Biochemist: The target is a phage associated protein from Neisseria shayeganii.

Target sequence: MKTAHDFLRHPEFALLLQAACKNGRGGITAVAATIGMNEKLLANKLNPNCPTNHPTADEVCRIVEATQDIKPVQRLAGLAGYVCMPLPDCDRAYSDPLAGFADVAEKHSRVAKKLIAAHKEESESGREIGPNEQMRIRAAILDMVNDAMCLYGSI

Starting minibinder: SLEENVEELLEAIKELREEFEESGDSAEVEKTVDVNGVLYELTVFLYPDPDGELVVLIFNSFDGSVSKFPEEEAEEGLEELLEELES

Co-folded model of the target and the binder:
């Protein structure tokens, strides 16, 4: 018999982990094998309505590693008021903060150029910019953020 | 538009309902919605609560936020979510 006290306050976390396993290569069967867990046990631990089975913190880590699905991690970050970003790729050491700032400024200029180009096309064609162009602009913004994080870490 | 986004998400929920009825398991789909020129990546879940009543739960990949409402109230719940995203 199930009661309100037996259910997760955050069923979305279990659902996100379940989706990560189902949508990963080879589905939940492959994830269970990768993390060394019985498949039926894993399925029960990912079911938000299963009152007796929940993943341990270590099992959550193993699932995230096996699936590389960011959504469960983003939910935890969101609960704390943060967003997740990819780890920065910092191929150079900055011994001078001005050099690091110059890299950020260059990426900022690239974002500005893409925004100006997108605005110009929209004005000339009368069509809104499409999802592919939006994603390219977002990628340029993430490049700028990457360099800002490298600067942050060098100070 | 708001109405077009509501219709699209309601159709997604209908498809999830059919998937749930076939499998007996919670179902999910990822949808991208355009709200006033801003694209949001949403993961829409349909799953039974402890009493067996179907619940829609929507995860927003941008900030990790969640909206949750009974399936039977989906249109109103979607309108509230989409109106909040517009603001």
């Amino acid at each position: 018999m199930k009661t309100a006290h037996d259910f997760l306050r955050h069923p979305e976390f279990a659902l996100l982990l379940q989706a990560a396993c189902k949508n990963g290569r080879g589905g939940i069967t492959a994830v269970a094998a990768t993390i060394g867990m019985n498949e039926k046990l894993l399925a029960n631990k990912l079911n938000p309505n299963c009152p007796t089975n929940h993943p341990t913190a270590d099992e959550v880590c193993r699932i995230v590693e096996a699936t590389q699905d960011i959504k469960p991690v983003q939910r935890l970050a969101g609960l704390a008021g943060y967003v997740c970003m990819p780890l920065p790729d910092c191929d150079r050491a900055y011994s001078d903060p001005l050099a690091g700032f110059a890299d950020v400024a260059e990426k900022h200029s690239r974002v500005a150029k893409k925004l100006i180009a997108a605005h110009k096309e929209e004005s000339e064609s009368g069509r809104e910019i499409g999802p592919n162009e939006q994603m390219r602009i977002r990628a340029a913004i993430l490049d700028m953020v990457n360099d800002a994080m490298c600067l942050y870490g060098s100070i | 538009s708001l109405e077009e986004n509501v219709e699209e998400l309601l159709e997604a929920i209908k498809e999830l309902r059919e998937e749930f009825e076939e499998s007996g398991d919670s179902a999910e789909v990822e949808k991208t919605v355009d709200v006033n020129g801003v694209l949001y990546e949403l993961t829409v879940f349909l799953y039974p609560d402890p009493d067996g009543e179907l619940v829609v739960l929507i995860f927003n990949s941008f900030d990790g936020s969640v909206s949750k409402f009974p399936e039977e109230e989906a249109e109103e719940g979607l309108e509230e979510l989409l109106e909040e995203l517009e603001s």

Structural biologist: Every structure and outcome here is a computed prediction, not an assay measurement.

Biochemist: The first change is F59E. What does the binder's F59 touch?

Structural biologist: From the third strand, it rests against the target's L16, K71, Q74 and R75. The change is strongly disfavored by the calculation, and no reliable complex emerges. Despite the positive charges nearby, this site probably needs a nonpolar surface.

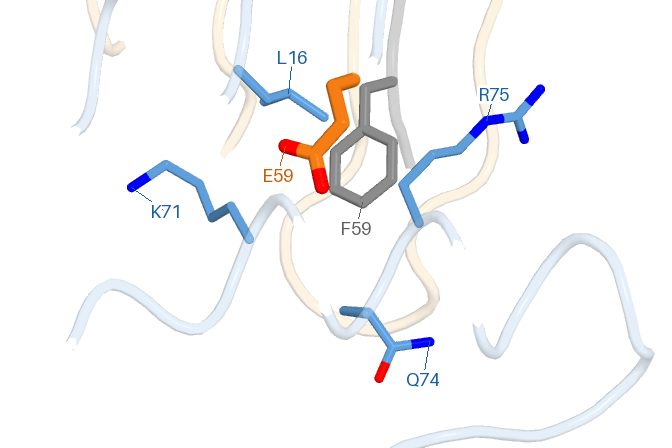
F59E beside target L16, K71, Q74 and R75, with the old side chain gray, the new one orange and target residues blue. In every panel, a dashed line is a polar contact in that particular model; the text follows the consensus of the predictions, so the two can differ.

Biochemist: What about F59L, facing the same residues?

Structural biologist: That is predicted to be very harmful, again leaving the binding mode uncertain. Being hydrophobic seems insufficient; leucine may have the wrong reach or shape.

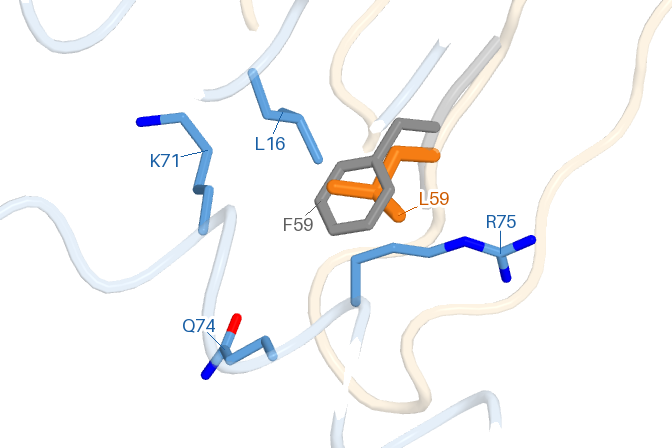
F59L with target L16, K71, Q74 and R75.

Biochemist: Next come S26P, D51A and S61D, all in loops.

Structural biologist: S26 hydrogen-bonds to target Q18 and, through its backbone, K22. D51 has no lasting partner, and S61 grazes target K71 and Q74. The combination is expected to help and becomes the incumbent. P26 keeps the backbone bond and meets target L15, A51 brushes A4, and D61 lies against K71. The binder's Y47 also gains a hydrogen bond to target D6. Loop stiffening or charge complementarity could contribute, but no single change can take the credit.

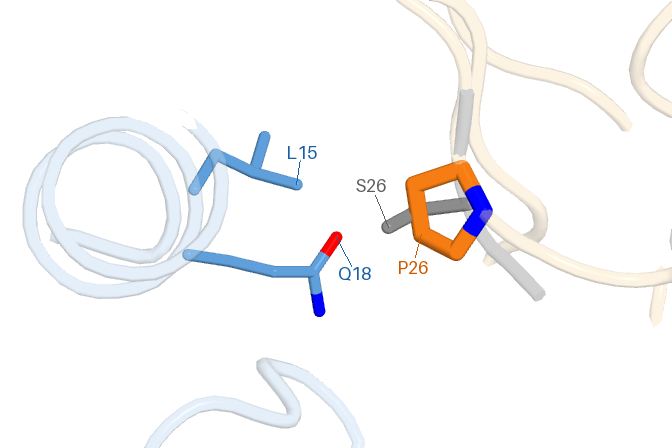
S26P near target L15 and Q18.

Biochemist: And E41R with G64A?

Structural biologist: E41 forms a salt bridge with target R138, while G64's backbone bonds to target R75. The calculation disfavors the pair. R41 finds no stable partner; A64 keeps the backbone bond and meets Q74, and the binder repositions. The lost bridge or crowding by the new methyl could be responsible.

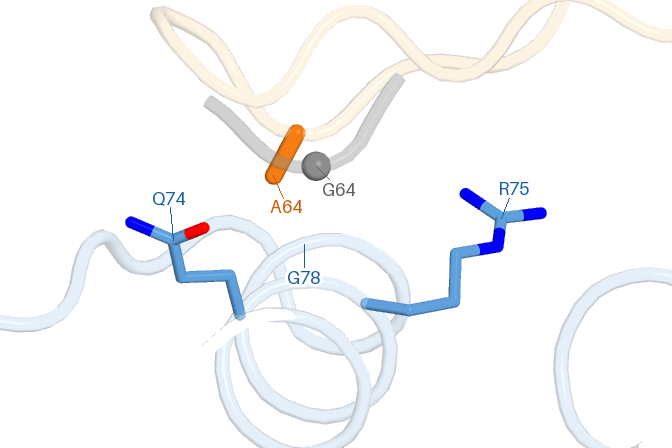
G64A among target Q74, R75 and G78.

Biochemist: How about P26A with Y47G?

Structural biologist: Both original side chains touch target L15, alongside their hydrogen bonds to K22 and D6. This variant is expected to hurt badly, and the binder cannot be placed with confidence. Uncovering L15 may matter, as may putting flexible glycine in a strand.

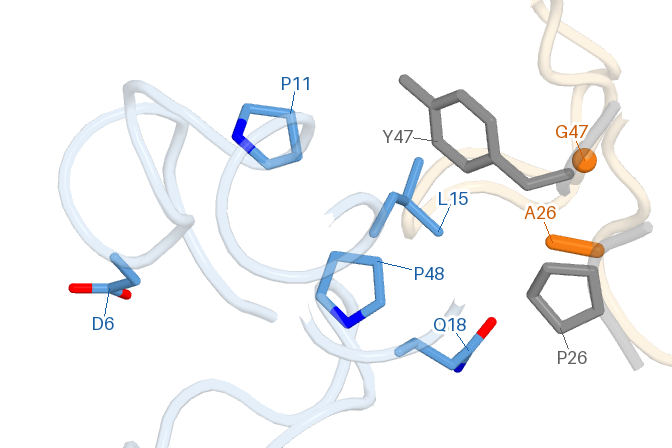
P26A and Y47G with target D6, P11, L15, Q18 and P48.

Biochemist: Now P26V with F45A.

Structural biologist: P26 sits by target L15, and F45, on the second strand, covers L15, L16 and A19. The prediction is that this is very harmful, with no dependable arrangement. Removing the ring plausibly empties a hydrophobic patch, though valine's share is unknown.

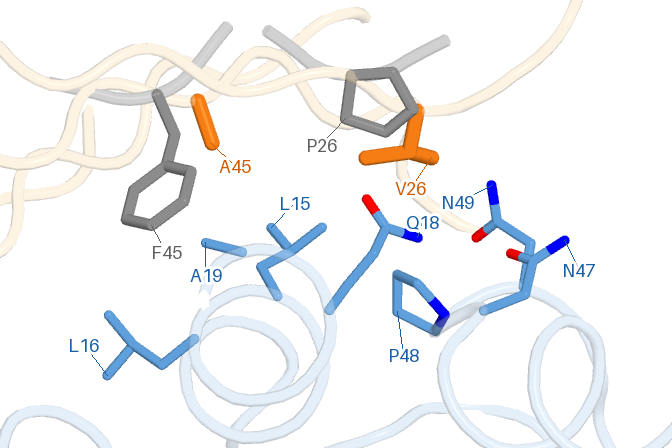
P26V and F45A near target L15, L16, Q18 and A19.

Biochemist: What does P26Q do alone?

Structural biologist: It replaces proline's contact with target L15, and is disfavored by the calculation. Glutamine still reaches L15, keeps the K22 backbone bond and hydrogen-bonds to Q18, but the binder's Y47 and P50 lose target D6. Proline's rigidity may be worth more than that added bond.

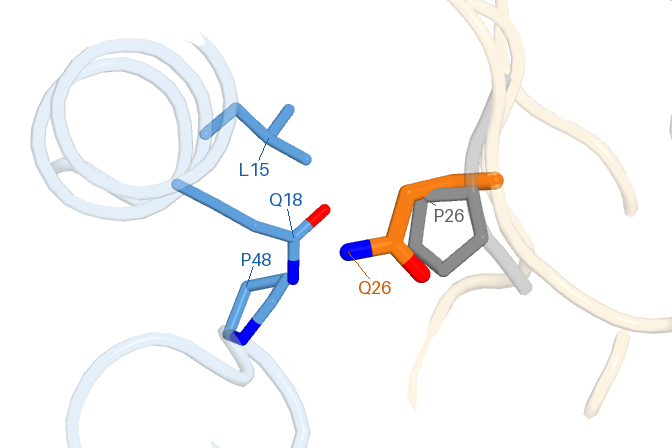
P26Q beside target L15, Q18 and P48.

Biochemist: Take E28Y, L57A and E72S together.

Structural biologist: On the first strand, E28 touches target A19, pairs with K22 and hydrogen-bonds to N23. L57 leans on target E12, and E72 has no regular contact. The set is expected to hurt considerably. Y28 keeps A19 and N23 but loses the salt bridge, neither A57 nor S72 holds the target, and the binder moves. Either lost interaction could contribute.

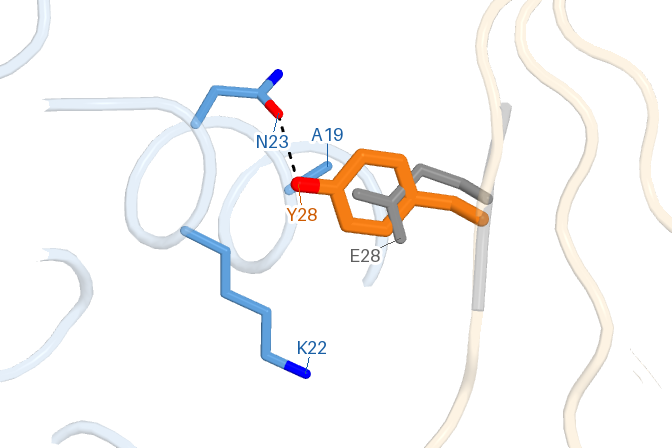
E28Y with target A19, K22 and N23.

Biochemist: Back at the phenylalanine facing target L16, K71, Q74 and R75, what about F59M?

Structural biologist: It is predicted to be harmless, with no clear gain, so the incumbent stays. Methionine retains L16 and K71. Its long, flexible, uncharged chain may fit where branched leucine and charged glutamate do not.

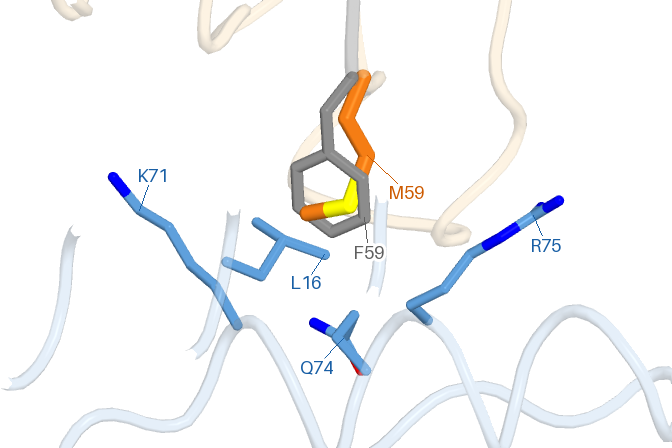
F59M against target L16, K71, Q74 and R75.

Biochemist: And L57A by itself?

Structural biologist: This shortens the third-strand side chain touching target E12, and is predicted to be harmful, though less so than the triple change. Alanine loses that contact, the binder slides, and its F45 leaves target A19. Leucine probably helps seat the sheet.

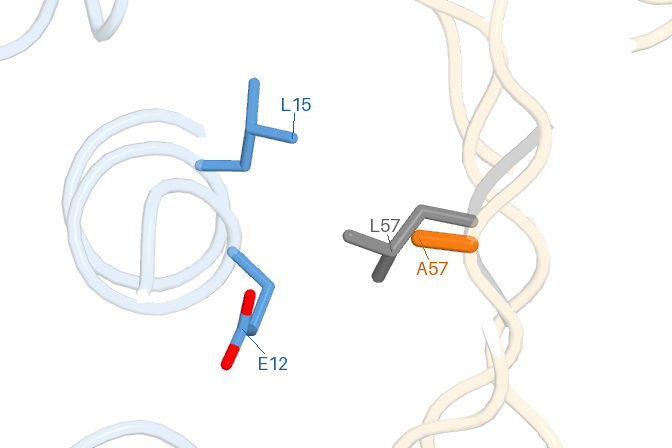
L57A near target E12 and L15.

Biochemist: Suppose E28H accompanies F59M.

Structural biologist: E28 engages target A19, K22 and N23, while F59 occupies the site by L16. This pair is favored by the calculation and becomes the incumbent. H28 lies against A19 and K22 and bonds to N23; M59 touches L16, K71 and R75. The binder resettles, letting go of target D6, while its E30, G37 and L39 gain target N23, Q134 and P131, respectively. Since F59M alone is neutral, histidine probably matters, although it may need methionine alongside.

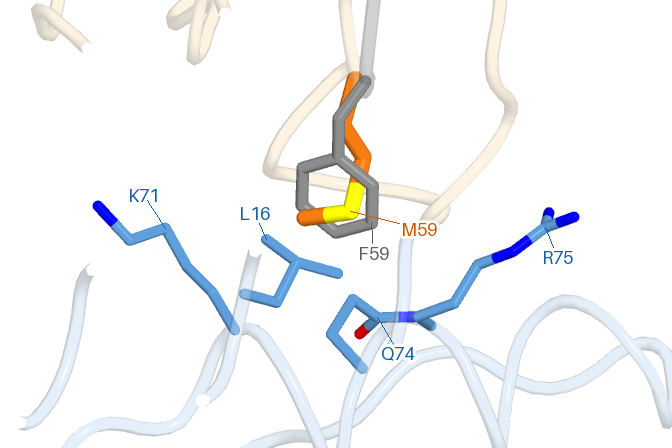
F59M with target L16, K71, Q74 and R75.

Biochemist: What happens with D34N and D63P?

Structural biologist: D34, on the first strand, sits near the target's similarly charged E128. D63, in a loop, skims target Q74, G78 and V83. Together they are expected neither to help nor to hurt, and are not kept. N34 brushes Q134, and P63's backbone bonds to Q74. The effects could be small or could cancel.

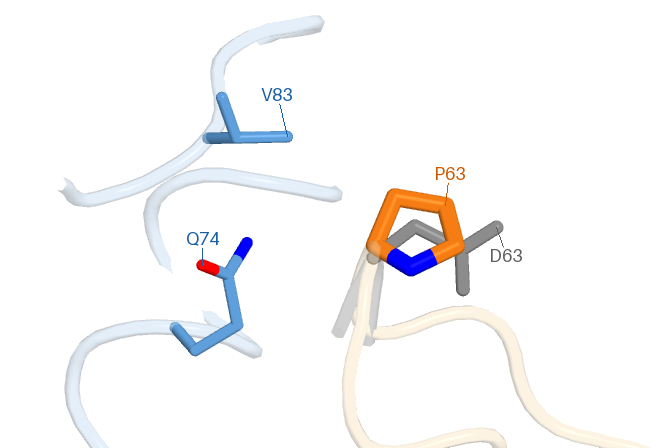
D63P beside target Q74 and V83.

Biochemist: How does Y47W fare?

Structural biologist: Y47 now rests on target L15. The swap is predicted to be harmless but no improvement, so tyrosine stays. Tryptophan extends to the target's P11 and P48 as well; the contacts don't explain why that earns nothing.

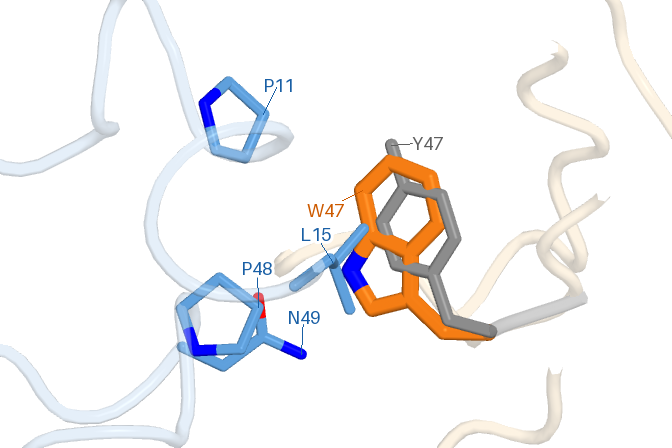
Y47W near target P11, L15, P48 and N49.

Biochemist: And D34N alone?

Structural biologist: Here the only change is to the aspartate near target E128. It is predicted to be helpful, giving a new incumbent. Asparagine only lightly contacts E128 and Q134, so relief of repulsion is the likely reason. That suggests D63P offsets the benefit in the paired variant.

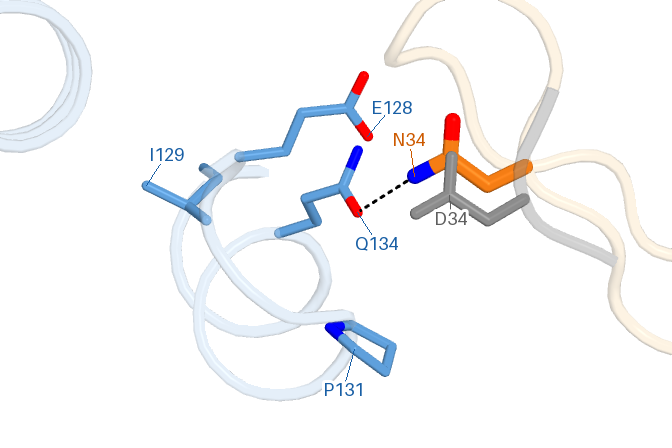
D34N with target E128, I129, P131 and Q134.

Biochemist: What about N34R with M59Y?

Structural biologist: N34 grazes target E128 and Q134, and M59 contacts L16, K71 and R75. The calculation strongly disfavors this variant. Yet R34 makes a salt bridge with E128 and bonds to Q134 and the I129 backbone, while Y59 keeps methionine's partners and bonds to K71's backbone. The binder's F62 does lose target V83, but the contacts hardly explain so large a drop, and neither change can be blamed alone.

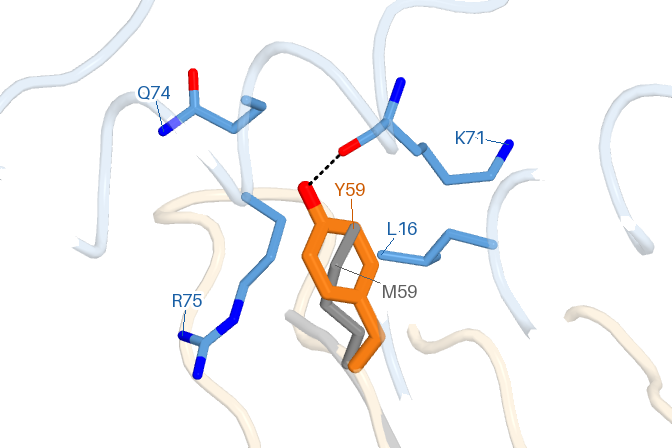
M59Y among target L16, K71, Q74 and R75.

Biochemist: Which design is best overall?

Structural biologist: The one carrying S26P, E28H, D34N, D51A, F59M and S61D. The calculation favors it greatly over the start, and its interface is predicted with confidence.

Final sequence: SLEENVEELLEAIKELREEFEESGDPAHVEKTVNVNGVLYELTVFLYPDPAGELVVLIMNDFDGSVSKFPEEEAEEGLEELLEELES

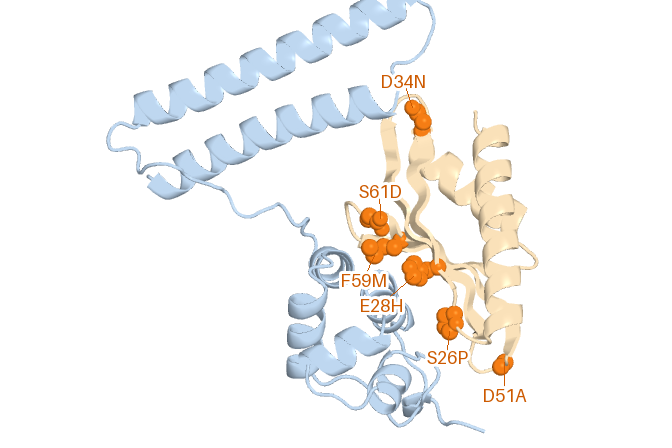
The whole final complex, with the target pale blue, the binder pale orange and side chains differing from the start as orange spheres.

Biochemist: So what does this target want from a binder?

Structural biologist: The predictions favor a sheet laying nonpolar side chains across the target's helices. That means F45 over target L15, L16 and A19, tyrosine or tryptophan at 47 by L15, leucine at 57 by E12, and methionine or phenylalanine at 59 between L16, K71 and R75. The binder's L39 covers target P131 and Q134.

Around these, they favor proline over glutamine at 26, histidine at 28 when paired with M59, and neutral asparagine at 34 near target E128. The binder's E30 pairs with target K71, and its backbone at 26, 37, 39, 48 and 64 bonds to target K22, Q134, R138, N49 and R75, respectively.

They argue against glutamate or leucine at 59, alanine at 57 and a negative charge at 34. Stripping the rings at 45 or 47 also looks risky, although those changes appear only in pairs. Extra hydrogen bonds and salt bridges do not by themselves mean better predicted binding.